The binder covers a largely helical, glutamate-rich surface of a bacterial YdhG-like domain-containing protein, together with a short neighboring loop. The binder is a nanobody of 118 residues, numbered sequentially along its chain rather than by an antibody scheme. None of these designs has been made or assayed, so all structures and binding effects are predictions.

Target sequence: MNQSNFQIIFNQLRTFLKKHENELIVKTDSEATYYLDSERVFQKNNKPYFFGSVSIKKNYVSYYLMPVYVFPELLDHISPELKKRMQGKSCFNFKTNDEELFEELGELTDQSFERFKKEGMI

Starting nanobody: EVQLVESGGGLVQPGGSLTLSCAASGFTFRNRGMAWYRQAPGKKRELVAAITPGGSTDYMDSVKGRFTISRDNAKNSVYLQMNSLRAEDTAVYYCARLGVLTARVRSWGQGTLVTVSS

The predicted pose of the binder on its target:
């Protein structure tokens, strides 16, 4: 198992979420999971909007970004290489360190954060 | 490591021409927008020209018709052809690597000095 490699990937990806933490709620912050909710809530059930998370899994590091599920047009211009890392509509999985893809994912995260702000979900 | 290395600056007379080159390494050049910025003494750094991965270009108004940005993906290089140079074009010129999803500058070169003087 490449647990030290996944920790390196996790630490890099966590920085993209952590950048926005002062305007969000840190629900989990451990060596293997970093999880952010908005302080805004659905009126229907009073549950917070999930923003994003990164977690070390058995076979990869998973990066969840809820705004791209809610507003799929955020994905219109991402590279084919980043799109290949998606599983489902809001998760990106990584087994190897790819600094160029991570830079792009950081850009997507910033755009996602600004979109949730624009829509009143943060 | 991303590197952007500018060359081709120098002293030129008004009305003259100069070609700037930027050699890029450490990233997938063909997928990135590139730009030239400049900074004259005492002024803020300003966008001069930008080029997309697909070759579409944009220019600041004062250089339209005089400057041409181009790229050579086989050589990982971006160029700025500067014609009809004027004293106000005197500046340090910087190559810039743009974001994949944004027009924000992610990396700068060291700069090359262009002086337009009699």
């Amino acid at each position: 198992m490449n647990q030290s490699n996944f920790q390196i990937i996790f630490n890099q990806l966590r920085t993209f979420l952590k950048k926005h933490e002062n305007e969000l709620i840190v629900k989990t912050d451990s060596e293997a999971t970093y999880y952010l909710d908005s302080e805004r809530v659905f009126q229907k059930n009073n549950k917070p909007y999930f923003f994003g998370s990164v977690s070390i899994k058995k076979n990869y590091v998973s990066y969840y970004l809820m705004p791209v599920y809610v507003f799929p047009e955020l994905l219109d211009h991402i590279s084919p290489e980043l799109k290949k890392r998606m599983q489902g509509k809001s998760c990106f999985n990584f087994k190897t360190n790819d600094e160029e893809l991570f830079e792009e994912l950081g850009e997507l995260t910033d755009q996602s954060f600004e979109r949730f702000k624009k829509e009143g979900m943060i | 490591e991303v590197q952007l290395v500018e060359s081709g600056g120098g002293l030129v007379q008004p009305g003259g021409s100069l070609t700037l080159s930027c050699a890029a390494s450490g990233f997938t050049f063909r997928n990135r927008g590139m730009a030239w910025y400049r900074q004259a003494p005492g002024k803020k750094r300003e966008l001069v020209a930008a080029i997309t991965p697909g070759g579409s270009t944009d220019y600041m108004d004062s250089v339209k018709g005089r400057f041409t940005i181009s790229r050579d993906n086989a050589k990982n290089s971006v160029y700025l052809q500067m014609n009809s140079l004027r004293a106000e074009d005197t500046a340090v010129y910087y190559c810039a690597r743009l974001g994949v999803l944004t027009a924000r500058v992610r990396s700068w070169g060291q700069g090359t000095l262009v002086t337009v003087s009699s």

At the start, the binder's T28 in CDR1 hydrogen-bonds to target E100, while R32 (CDR1) and R97 (CDR3) form salt bridges with target E103. Further along CDR3, V100, L101 and R106 gather around target E107. Each mutant is built on the running best, initially this design, and all substitutions are in the binder.

Per the model, binding after L101M moves downward relative to the starting design. The leucine nestles among target H77, I78, E104, E107, L108 and Q111, with its backbone hydrogen-bonded to E107 and Q111. Methionine yields no reliable pose, so its contacts are unknown, but a flexible, unbranched chain may fill this partly hydrophobic site less well.

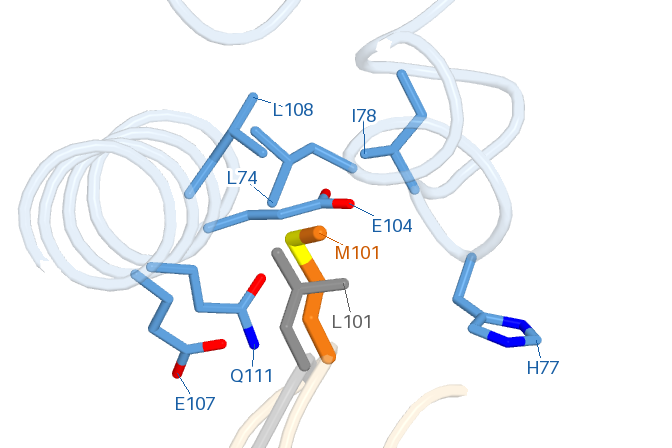
L101M among target L74, H77, I78, E104, E107, L108 and Q111, with the old side chain gray, the new one orange and target residues blue. Only one of the repeated predictions is pictured each time, with dashes for its possible hydrogen bonds; the text counts only contacts that most of the models share.

With R106Y applied, predicted binding is greatly enhanced. The arginine forms a salt bridge with target E107, whereas the tyrosine lies against both E103 and E107, perhaps using its ring to cover their methylene groups. Elsewhere, binder R30 gains a salt bridge and N31 a hydrogen bond to target E81, and the T102 backbone bonds to target E107, although L101 loses touch with target E104. This mutant becomes the running best.

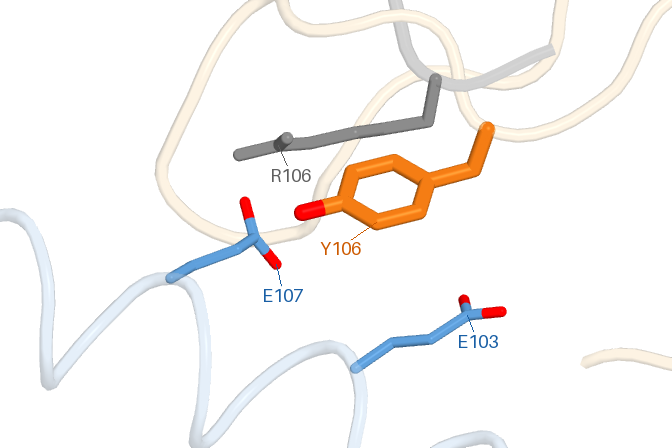
R106Y beside target E103 and E107.

Modeling suggests that, upon P53S/Y106R, the binder loses a great deal of affinity. Position 53, in CDR2, makes no lasting target contact as either residue. The restored arginine forms salt bridges with target E103 and E107, but binder T102 loses its hydrogen bonds to E107. Removal of the tyrosine is the likelier cause, though this pair does not separate the effects.

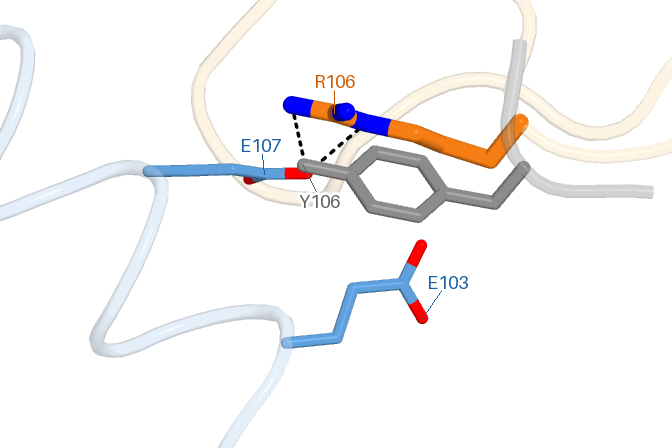
Y106R beside target E103 and E107.

Scoring L101E suggests far poorer predicted binding. The mutant cannot be placed on the target with confidence. A carboxylate is plausibly unwelcome where the leucine sits, next to the target's nonpolar I78 and L108 and its negatively charged E107.

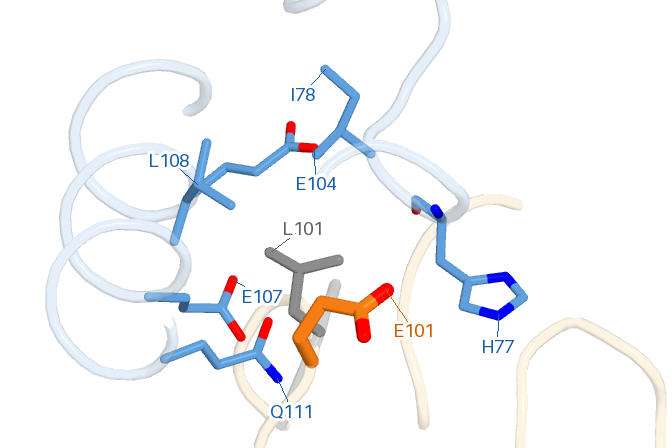
L101E laid onto the earlier design's pose, with target H77, I78, E104, E107, L108 and Q111.

With T28G, the binder is expected to bind much less tightly. Glycine keeps the backbone hydrogen bond to target E100 but has no hydroxyl for the side-chain bond. The links from binder R30 and N31 to target E81 also disappear, which suggests that the threonine helps hold CDR1 in position.

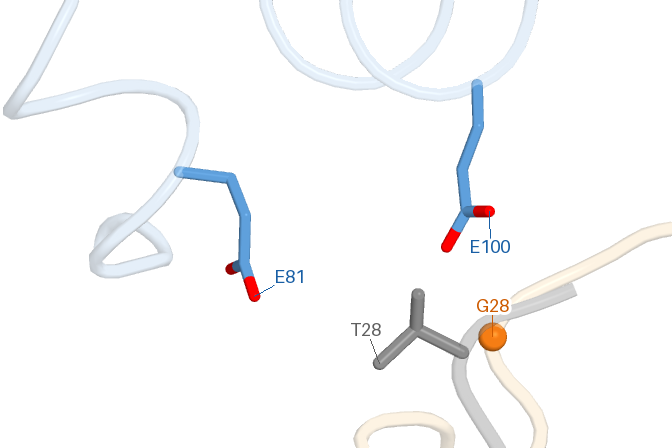
T28G with target E81 and E100.

V100I/Y106R, compared with the running best, is predicted to reduce affinity sharply. Isoleucine keeps the valine's contact with target E104 and its backbone bond to E107, and also reaches E103. Arginine again pairs with target E103 and E107, while CDR1 releases target E81 and L101 exchanges target H77 for E104. Both mutants that restore R106 fare badly, so the effect of V100I itself remains unresolved.

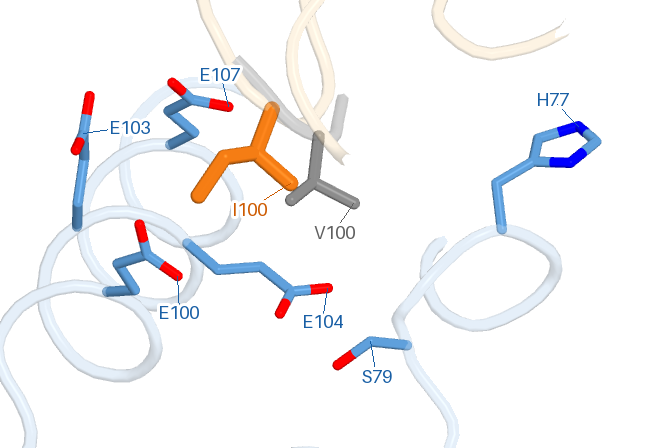
V100I with target H77, S79, E100, E103, E104 and E107.

Per the model, binding after L101H/R104L moves steeply downward. In the running best, R104 of CDR3 sits near the like charge of target K19, and leucine should remove that repulsion. Histidine, however, brings a polar ring to the site that L101 occupies. No dependable pose emerges, and suspicion falls on position 101 mainly because of its earlier single substitutions.

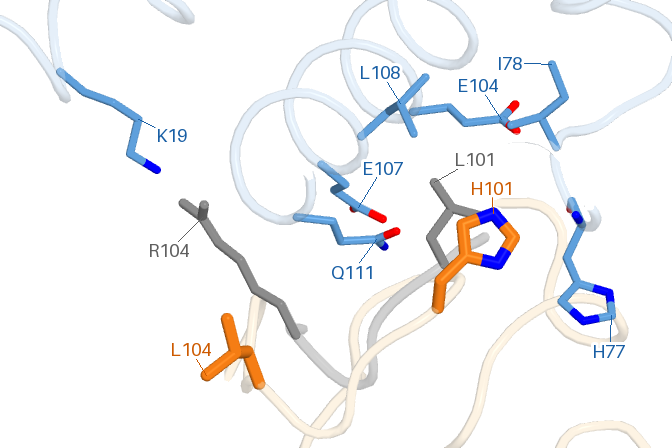
L101H/R104L with target K19, H77, I78, E104, E107, L108 and Q111.

With T102Y applied, computed binding is strongly reduced. This CDR3 threonine rests against target E107 and hydrogen-bonds to it through both backbone and side chain. The mutant's placement is uncertain, but tyrosine carries its hydroxyl much farther from the backbone and probably cannot reproduce that close arrangement.

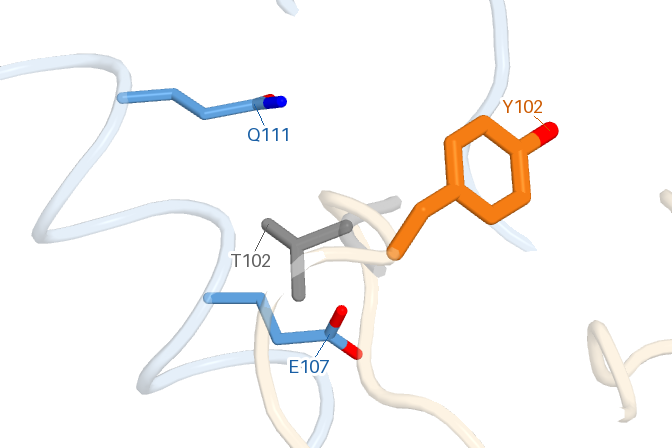
T102Y laid onto the earlier design's pose, with target E107 and Q111.

Modeling suggests that Y106N costs the binder much of its affinity. Asparagine hydrogen-bonds to target E103 and E107 in place of the ring's packing. Binder L101 regains target E104, but CDR1 loses target E81 and T102 loses its side-chain bond to target E107. Taken with the arginine mutants, this implies that polar contacts at 106 do not replace a broad aromatic surface.

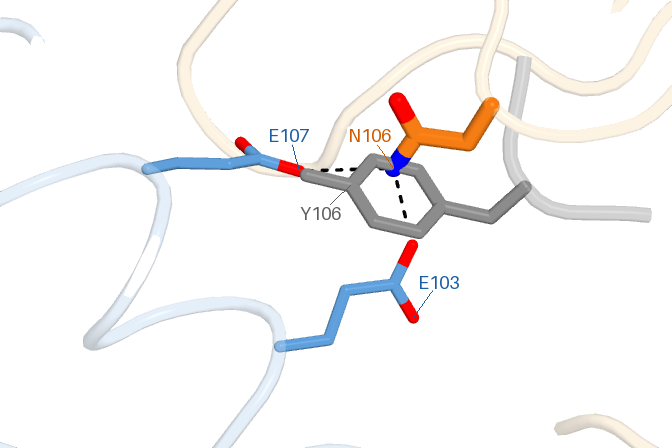
Y106N beside target E103 and E107.

Scoring L101A points to much poorer binding in the model. Of the leucine's target partners, alanine retains only H77, and the backbone bonds to E107 and Q111 are gone. The interface rearranges: binder V100 meets target I78 and S79, R32 pairs with target E107, and T102 and Y106 each lose contacts. The leucine's bulk seems to set the position of the surrounding loop.

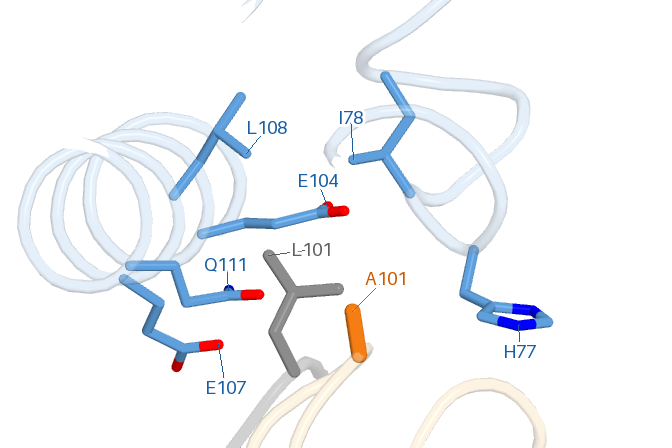
L101A among target H77, I78, E104, E107, L108 and Q111.

With R32H, the binder is expected to bind more tightly. This CDR1 position trades a salt bridge with target E103 for a hydrogen bond to E100, and binder L101 recovers its contact with target E104. One reading is that E103 is already served by the binder's R97 and Y106, so a shorter side chain does more by joining T28 at target E100. R32H is carried forward alongside R106Y.

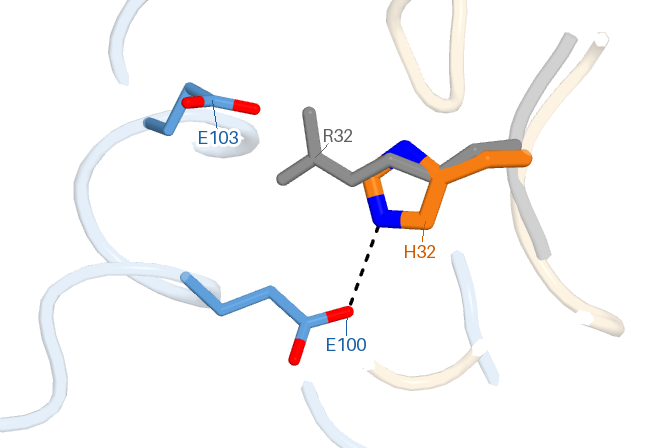
R32H with target E100 and E103.

A103P, compared with the running best, is predicted to leave affinity about the same. The binder's position 103, in CDR3, has no persistent target contact before or after, and the loop apparently accommodates proline's restricted backbone. The alanine stays.

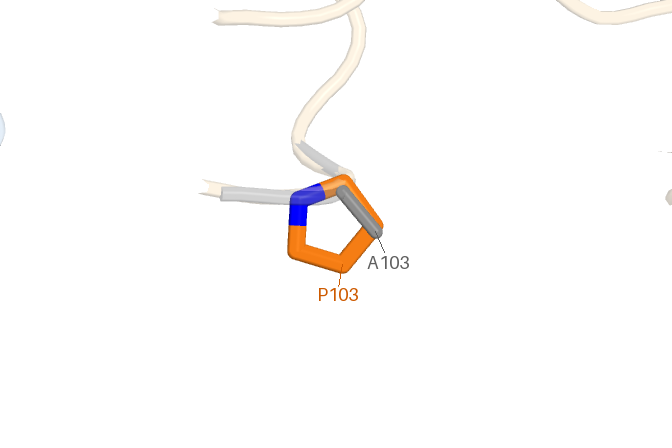
A103P, with no target residue close enough to be drawn.

Per the model, binding after H32K/G99H falls far below that of the running best, and no trustworthy pose is found. Lysine replaces the histidine that bonds to target E100, while G99 in CDR3, which only grazes target E107, acquires a bulky ring. The lost bond, crowding or a change in loop shape could each be responsible.

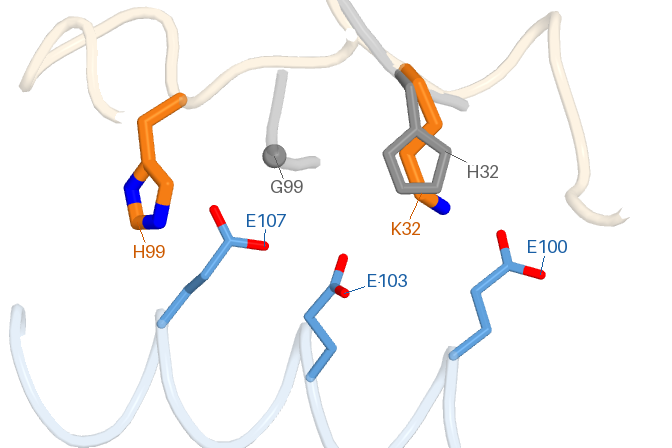
H32K/G99H laid onto the earlier design's pose, with target E100, E103 and E107.

With P53S/L98R applied, predicted binding is enhanced. Neither position, in CDR2 and CDR3 respectively, touches the target consistently before or after. Binder Y106 gains a hydrogen bond to target E107 as T102 loses its backbone bond there, an exchange that does not clearly explain the result. Added positive charge near an acidic surface may help, but neither substitution is tested alone. Both enter the running best.

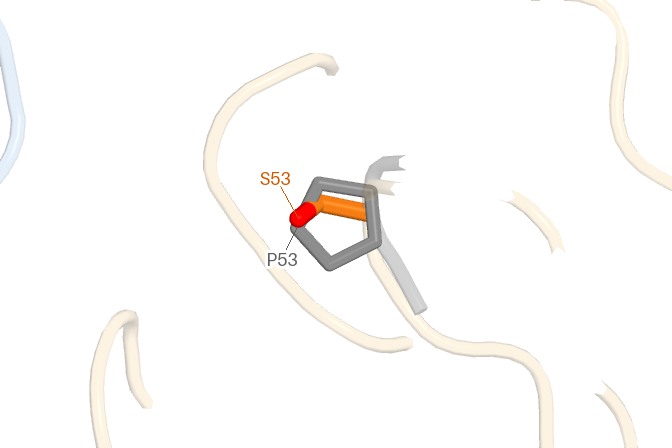
P53S, with no target residue near enough to be drawn.

Modeling suggests that, upon T102R, the binder loses affinity. Arginine lies along target E107 and Q111 and reaches E114 for a salt bridge, but gives up the threonine's hydrogen bond to E107. As with T102Y, a compact hydrogen-bond donor appears to suit this position better than a long side chain.

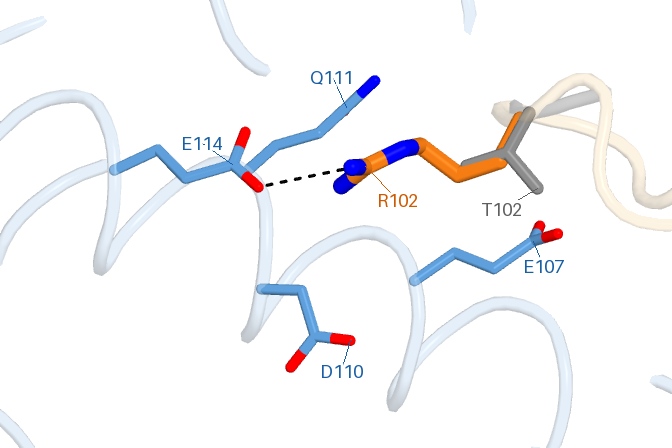
T102R with target E107, D110, Q111 and E114.

Scoring L101F suggests far poorer predicted binding. Phenylalanine contacts target H77, I78, E104, E107, L108 and Q111, yet the backbone hydrogen bonds to E107 and Q111 are lost. The larger ring may occupy the site while holding the main chain too far from the helix.

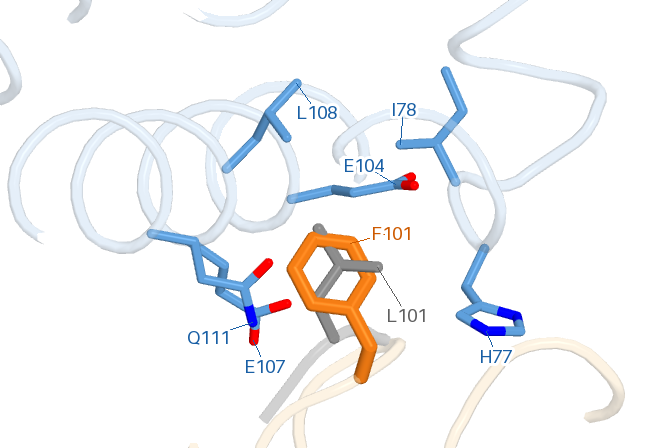
L101F among target H77, I78, E104, E107, L108 and Q111.

The best design overall is R32H/P53S/L98R/R106Y. It is predicted to bind far better than the starting nanobody, and its interface is modeled with confidence.

Final sequence: EVQLVESGGGLVQPGGSLTLSCAASGFTFRNHGMAWYRQAPGKKRELVAAITSGGSTDYMDSVKGRFTISRDNAKNSVYLQMNSLRAEDTAVYYCARRGVLTARVYSWGQGTLVTVSS

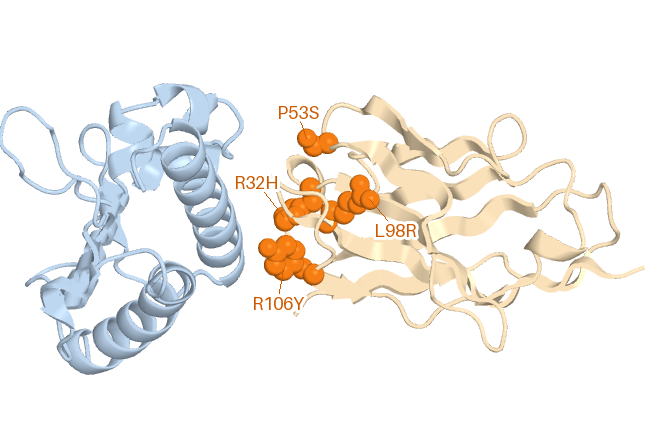
The whole final complex, with the target pale blue, the binder pale orange and the side chains that differ from the start as orange spheres.

The predictions favor a binder that anchors CDR3 around target E107. They call for leucine at binder position 101, fitted against target H77, I78 and L108 with its backbone bonded to E107 and Q111. They also favor a compact threonine at 102 and a tyrosine at 106 lying across target E103 and E107. Binder R97 and V100 contact target E103 and E104 respectively, though neither is varied alone. In CDR1, the preferred residues are threonine at 28 and histidine at 32, both hydrogen-bonded to target E100, with R30 and N31 reaching target E81. Serine at 53 and arginine at 98 are supported only as a pair.

The changes to avoid, by the same predictions, are shrinking, enlarging or charging L101, or even exchanging it for methionine, along with placing large residues at 102 and stripping the side chain from 28. Acidic as this surface is, the models do not simply reward salt bridges: arginine forms them at 32, 102 and 106, and at each position a residue that hydrogen-bonds or packs at closer range is predicted to bind better.